Designing a nanobody against a SnoaL-like protein from Nocardioides

Target sequence: MAETVQLLTTYAESIATRDWTRLRAVLADTTVVTLLHTGEQYDADGFVAFNRDYDGGWVFTADEVVDGGERGVLRAHVELEGETFHVATFASLDATSDRLTDLVEVWTEAVSPHPARG

Starting nanobody: QVQLQESGGGLVQAGGSLRLSCAASGRTSGIGFVGWFRQAPGKEREFVAAINRSSGSTNYADSVKGRFTISRDNAKNTVYLQMNSLKPEDTAVYYCAAAPEFRGSFRYGYWGQGTQVTVSS

The predicted pose of the binder on its target:
Amino acid sequence: MAETVQLLTTYAESIATRDWTRLRAVLADTTVVTLLHTGEQYDADGFVAFNRDYDGGWVFTADEVVDGGERGVLRAHVELEGETFHVATFASLDATSDRLTDLVEVWTEAVSPHPARG
Amino acid sequence: QVQLQESGGGLVQAGGSLRLSCAASGRTSGIGFVGWFRQAPGKEREFVAAINRSSGSTNYADSVKGRFTISRDNAKNTVYLQMNSLKPEDTAVYYCAAAPEFRGSFRYGYWGQGTQVTVSS
């Protein structure tokens, strides 16, 4: 039986190495991926295409995987064109397929504190 | 690194037209959005229009809808702002800005030096 932590580790490696076949293999056929910060939603195939179609020299780095049992969290960041983007990706184990399901992501760009905060 | 250079600003009478250009140089792969912003004296910089470099989708501030058109020529790494039916309140320094984007998160981190647009009544 696959564990959510192991699947999220494979998920992160697949994105980091641009292995789209491997990325698709860890996603349940019925999963929905929600980008919380925009409200956009993707099915499994759409999410793989969404990742594959980004151009440029972006570098994806996994920072940690938090074990919550049936639901886990990947914390990661992307470096792209001098900017850093941070993500928390929540995912559950689909026990039927032994794949990830119910993915929710929240992304943010790294920014300096507002000048009024000092 | 991306460098942006605006051109096409100038003096025009109300009701006239101008076309601004934003030429990008350097590494433009990975830039998700190019936008135009403007700042009038004593006011905050405000959003005018933006274009998604890959899809061509556009977005406009309400104050310019129907009068301004943003477009792109990816082969020339250039974005244009066609400004029609210009009004004195469109007078401002216009800035081009570029935003790296990943999964809907983005930041306009690259800015041009600006070009003056002056609309006389």

The target is a SnoaL-like domain-containing protein from Nocardioides. Its site combines aromatic residues, including Tyr54, Trp58, Phe85 and Trp107, with acidic ones such as Asp55, Glu81, Glu83 and Glu109. Numbering runs sequentially along each chain and follows no antibody scheme. All structures and binding outcomes here are computed predictions, not assay measurements. Each design is made from, and compared with, the best so far, called the reference.

1. Does R107V tend to improve or spoil predicted binding? It tends to improve it. In the binder's CDR3, Arg107 lies against target Glu83 and Glu109 and forms a salt bridge with Glu83. The compact valine touches both but gives up the bridge, while binder Pro100 loses contact with target Phe85, and binder Arg103 with target Tyr54. These changes do not explain the gain. This design becomes the reference.

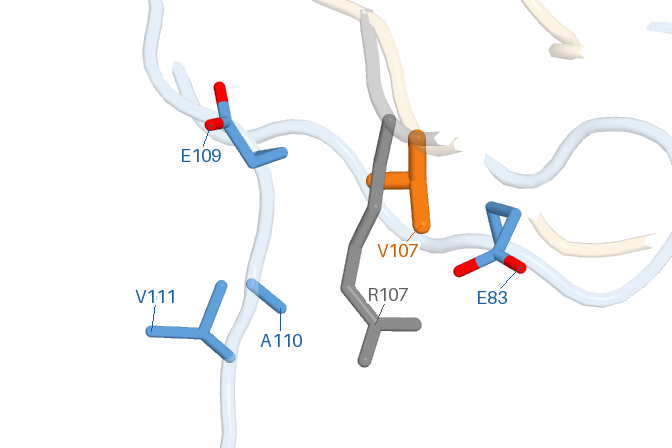
R107V beside target Glu83 and Glu109, with the old side chain gray, the new one orange and target residues blue. Throughout, dashed lines are the polar contacts of just the one model drawn; the text counts only contacts that most of the models share.

2. If G109A goes into the binder, is the modelled complex more or less stable? About equally stable. Gly109 in CDR3 only grazes target Glu83, and alanine rests against it more fully. A methyl group presumably has little to offer a charged carboxylate. The reference keeps glycine.

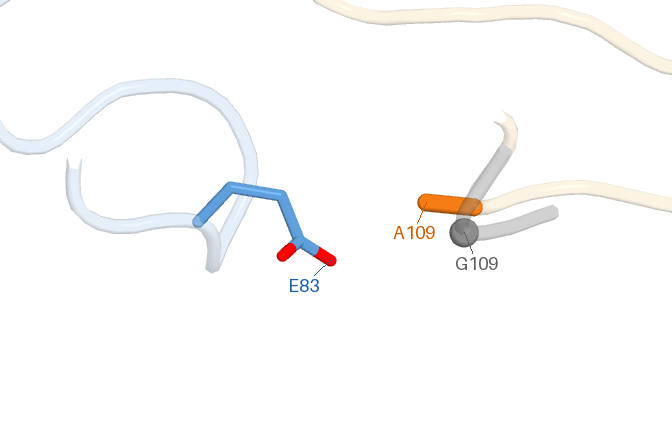
G109A beside target Glu83.

3. Is predicted binding lost with F102L? Yes, it declines sharply. Phe102 in CDR3 sits among target Tyr54, Trp58, Val78, Phe85 and Trp107, whereas the leucine design cannot be placed reliably. Leucine is hydrophobic too, so this pocket seems to need the size or flat face of a ring. The edit is dropped.

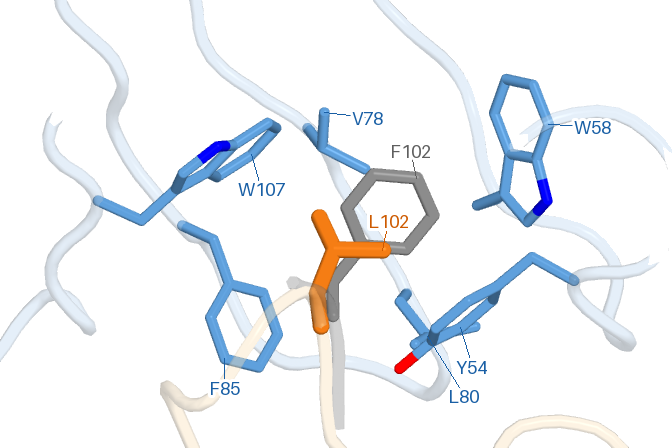
F102L among target Tyr54, Trp58, Val78, Phe85 and Trp107.

4. Quick check on S29F: predicted gain, loss, or wash? Loss. Ser29 in CDR1 touches target Asp55, while phenylalanine meets the neighboring Gly56 instead. A bulky nonpolar ring probably suits this acidic loop less well than a small polar side chain does. Serine stays.

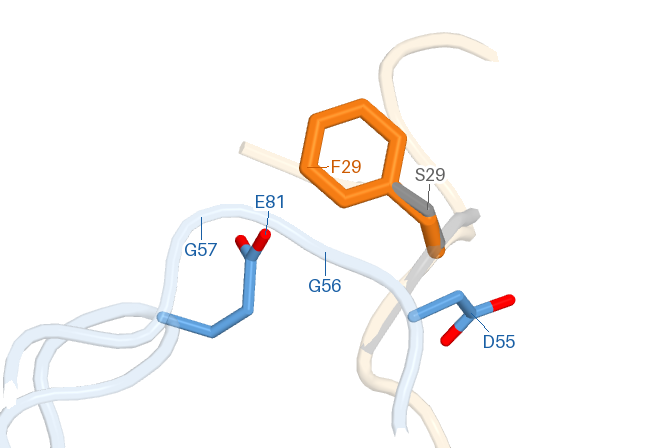
S29F near target Asp55, Gly56, Gly57 and Glu81.

5. Would you expect G109N to improve or spoil binding? It is predicted to improve it. Where glycine hardly reaches the target, asparagine hydrogen-bonds to the Glu81 backbone and to Glu83, which it also packs against. Alanine's packing alone makes little difference, so the amide's hydrogen bonds are the likely benefit. The gain comes despite binder Arg27 losing its salt bridge to target Glu81, binder Tyr110 its bond to that residue's backbone, and binder Pro100 its contact with target Glu83. The reference now carries R107V/G109N.

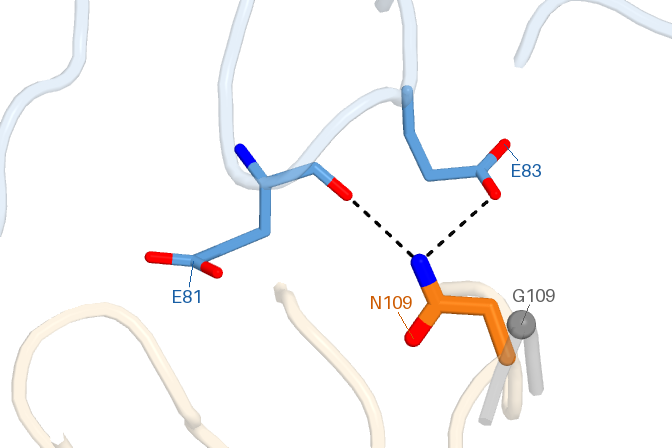
G109N beside target Glu81 and Glu83.

6. With R53K/S105G, would the modelled complex be more or less stable? Much less stable. In the reference, Arg53 of CDR2 forms a salt bridge with target Asp55, and Ser105 of CDR3 lies against target Phe85 and Thr108. The new design has no dependable pose. Lysine may pair less well, or glycine may loosen the loop, but their effects cannot be separated. Neither edit is kept.

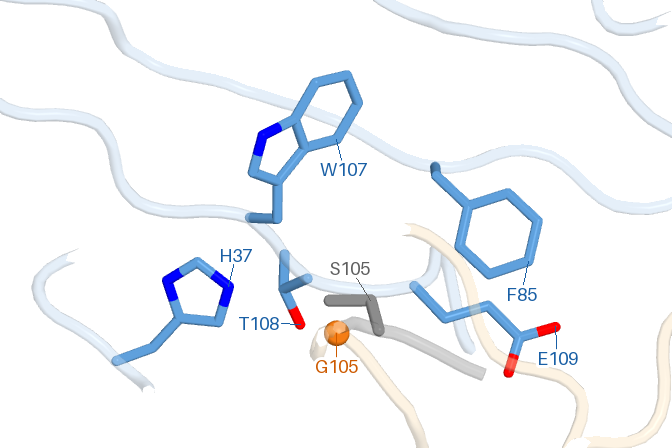
S105G near target Phe85, Trp107 and Thr108.

7. Does Y110G cost the design any predicted binding? No, it is essentially preserved. Tyr110 in CDR3 touches and hydrogen-bonds to target Glu81, while glycine makes no lasting contact. Binder Arg27, however, regains its salt bridge with that glutamate and packs against it, which may compensate. The reference is unchanged.

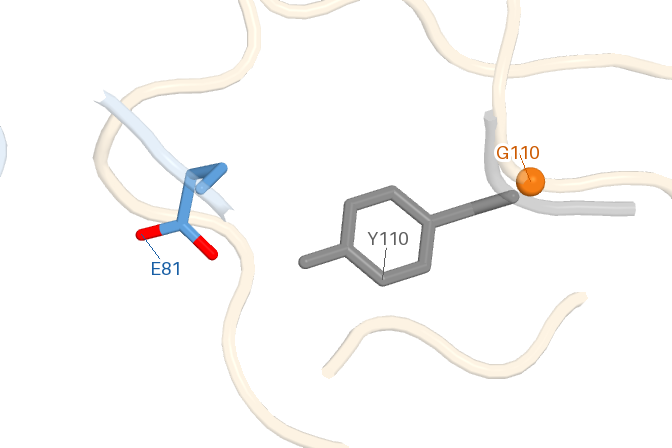
Y110G beside target Glu81.

8. Is R103K/S105A a computed gain, loss, or wash? A gain. In CDR3, Lys103 keeps arginine's backbone hydrogen bonds to target His37 and Tyr54, its hydrogen bond to Asn51 and its packing with Phe50 and Trp107. It loses target Phe47 and the salt bridge to target Glu105, but adds packing with Asn51 and Tyr54. Binder Ala105 retains serine's contacts with target Phe85 and Thr108 and adds Trp107. A snugger fit against these aromatic rings is plausible, though neither edit can be credited alone. Both join the reference.

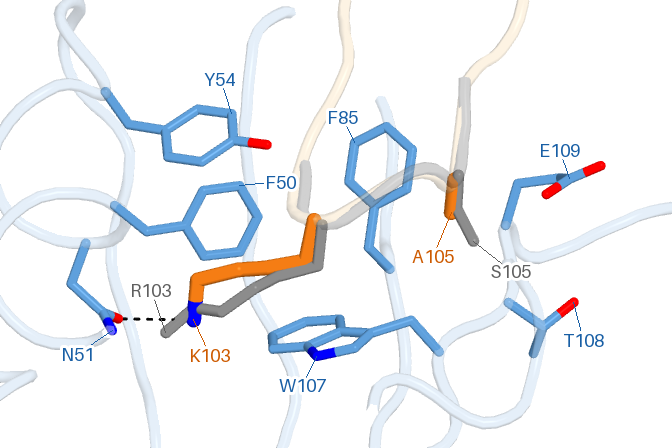
R103K/S105A among target Phe50, Asn51, Tyr54, Phe85, Trp107 and Thr108.

9. Does V107R/N109R tend to help or harm modelled binding? It tends to harm it. Binder Arg107 trades valine's packing with target Glu83 and Glu109 for a backbone hydrogen bond to Glu109 and contact with Val111. Binder Arg109 replaces asparagine's hydrogen bonds with salt bridges to both glutamates. New hydrogen bonds form elsewhere, but binder Gly30 and Arg53 let go of target Asp55, and binder Pro100 leaves target Leu80. The long side chains may shift the binder at a cost that charge pairing cannot repay. Both edits are dropped.

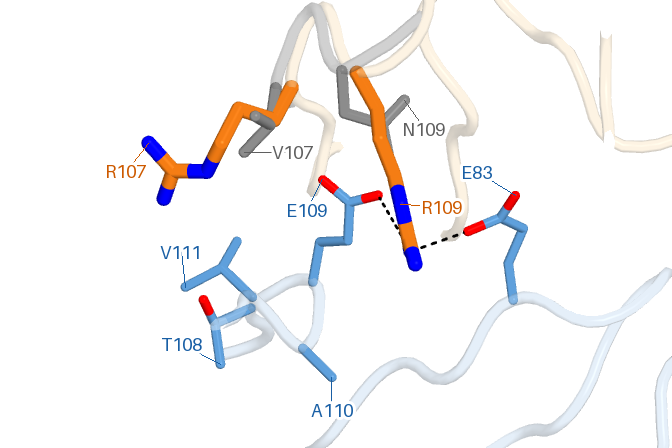
V107R/N109R near target Glu83, Glu109 and Val111, with the old binder laid onto the new pose.

10. If the binder takes F106Y, is the predicted complex more or less stable? About as stable as before. Either ring at this CDR3 position merely brushes target Phe85 and Glu109, so the added hydroxyl apparently finds little to do. The reference keeps phenylalanine.

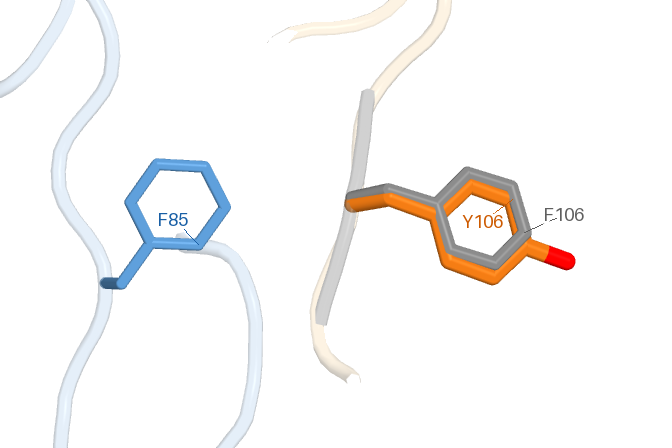
F106Y beside target Phe85.

11. Is computed binding lost with E101L/Y110K? Yes, it falls steeply. In the reference's CDR3, Glu101 packs against and hydrogen-bonds to target Tyr54, and Tyr110 does likewise with target Glu81. No trustworthy pose emerges after the edits. The tolerance of Y110G casts suspicion on E101L, but lysine could bring problems of its own. The reference stands.

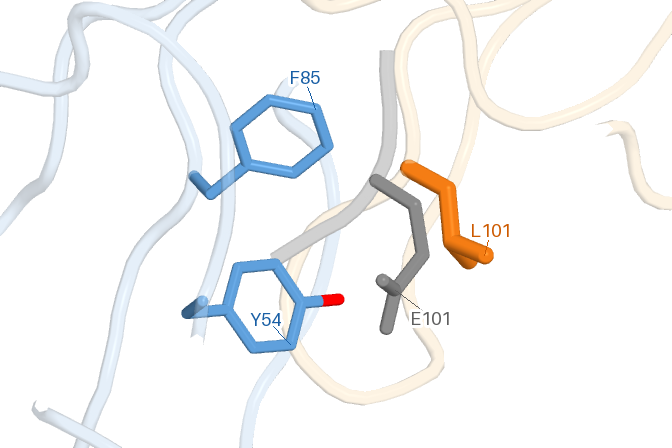
E101L near target Tyr54 and Phe85.

12. Quick check on F102L in the current reference: predicted gain, loss, or wash? A large loss. Binder Phe102 occupies the same largely aromatic pocket as in design 3, and leucine again leaves the pose uncertain. The edits adopted since then do not appear to relieve the need for the ring, which stays.

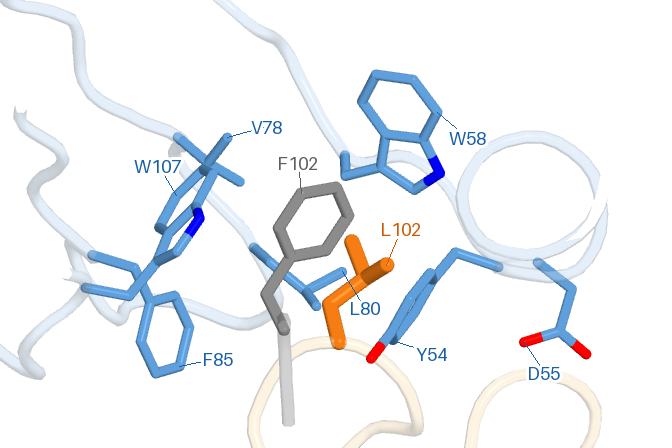
F102L laid onto the earlier design's pose, among target Tyr54, Trp58, Val78, Phe85 and Trp107.

13. Can you tell whether K103Q improves or spoils predicted binding? It spoils it badly. Binder Lys103 engages target His37, Phe50, Asn51, Tyr54 and Trp107, whereas the glutamine design finds no convincing placement. Arginine and lysine are both accommodated here, suggesting that length, positive charge or both matter, perhaps because cations interact well with aromatic rings. Lysine is retained.

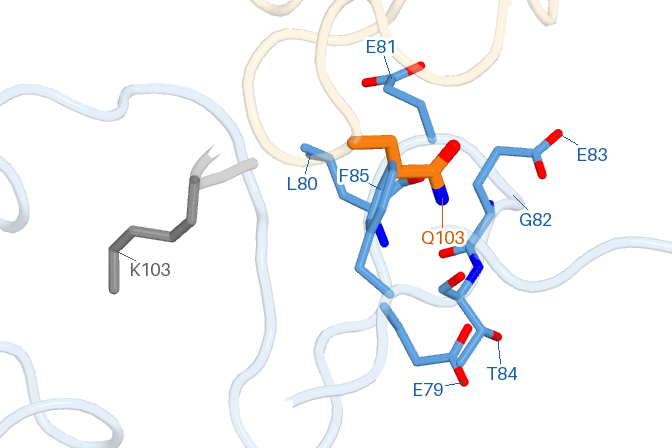
K103Q laid onto the earlier design's pose, with target residues Glu79 through Phe85.

14. Would N109W make the modelled complex more or less stable? Far less stable. Asparagine's hydrogen bonds to target Glu81 and Glu83 disappear, and tryptophan holds no consistent contact. Binder Ser29 picks up target Glu81 and binder Val107 picks up target Val111, but the links to target Asp55 and Leu80 break, as in design 9. The large ring probably does not fit and displaces the binder. Asparagine stays.

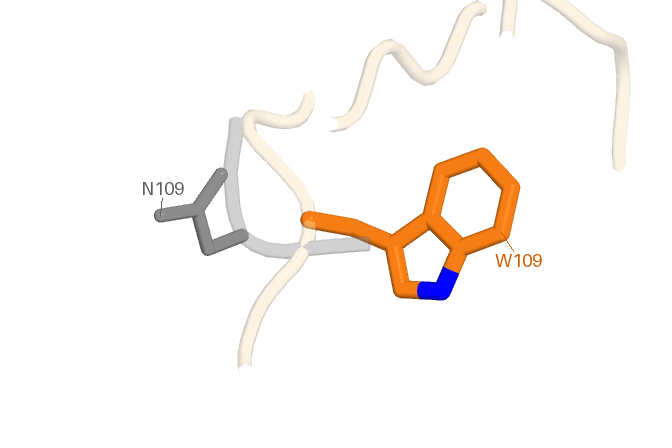
N109W, with the old binder laid onto the new pose.

15. Is predicted binding lost with E101L alone? Yes, by a wide margin. Leucine cannot make glutamate's hydrogen bond to target Tyr54, and only skims Tyr54, Leu80 and Phe85. Contacts appear elsewhere with target Glu81, Glu109 and Val111, while the binder's hold on Asp55 and Leu80 slips. Binder Glu101 thus seems to help position CDR3, and its loss could suffice to explain design 11. The edit is dropped.

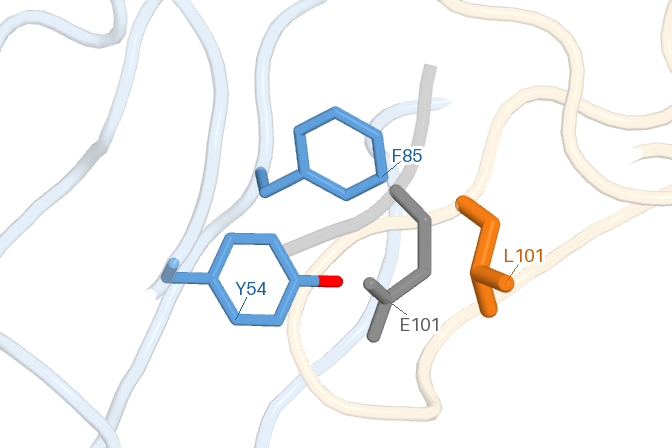
E101L beside target Tyr54 and Phe85.

16. What is the prediction for F102V: gain, loss, or wash? A heavy loss. Phenylalanine spans target Tyr54, Trp58, Val78, Phe85 and Trp107, but with valine no reliable complex is obtained. Smaller even than leucine, valine presumably also leaves this pocket underfilled. The reference is unchanged.

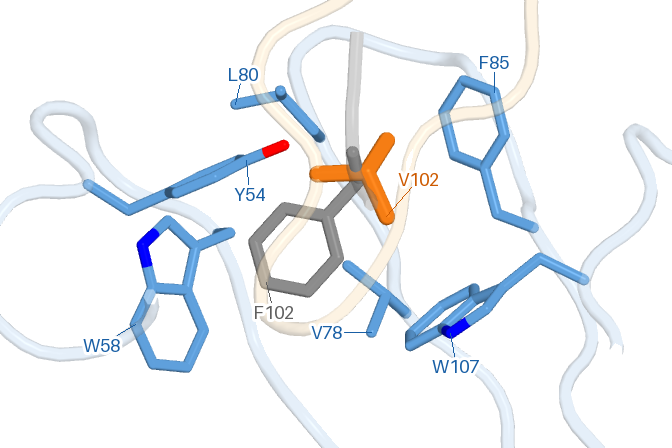
F102V among target Tyr54, Trp58, Val78, Phe85 and Trp107.

The best overall is design 8, carrying R103K/S105A/R107V/G109N. It is predicted to bind far better than the starting nanobody, and its interface is modelled with confidence.

Final sequence: QVQLQESGGGLVQAGGSLRLSCAASGRTSGIGFVGWFRQAPGKEREFVAAINRSSGSTNYADSVKGRFTISRDNAKNTVYLQMNSLKPEDTAVYYCAAAPEFKGAFVYNYWGQGTQVTVSS

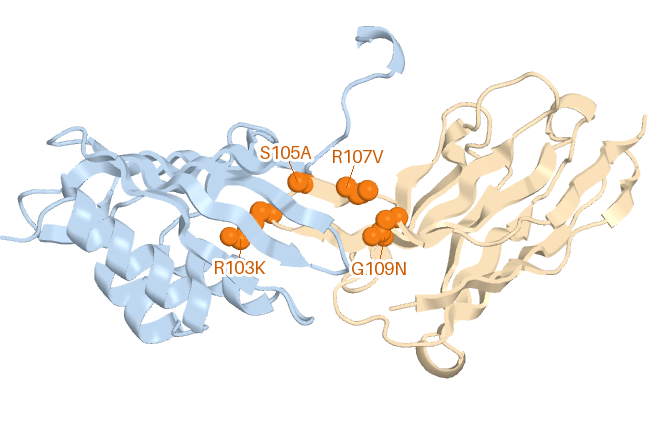
The whole final complex, with the target pale blue, the binder pale orange and side chains that differ from the start as orange spheres.

The predictions favor an interface carried by CDR3. At its center, the binder needs Phe102 in the aromatic pocket, Glu101 hydrogen-bonded to target Tyr54, and a long, positive side chain at 103. Lysine there does best, in combination with a small alanine at 105. Facing the target's glutamates, the predictions prefer a compact valine at binder position 107 and a hydrogen-bonding asparagine at 109. Binder Gly30 and Arg53 add support at target Asp55, while F106Y and Y110G make little difference.

The predictions argue against smaller aliphatic residues at binder position 102, leucine at 101, glutamine at 103, bulky rings at 29 or 109, and the pair R53K/S105G. They also discourage placing arginines at both 107 and 109 to match the acidic surface, where fit appears to count for more than added salt bridges.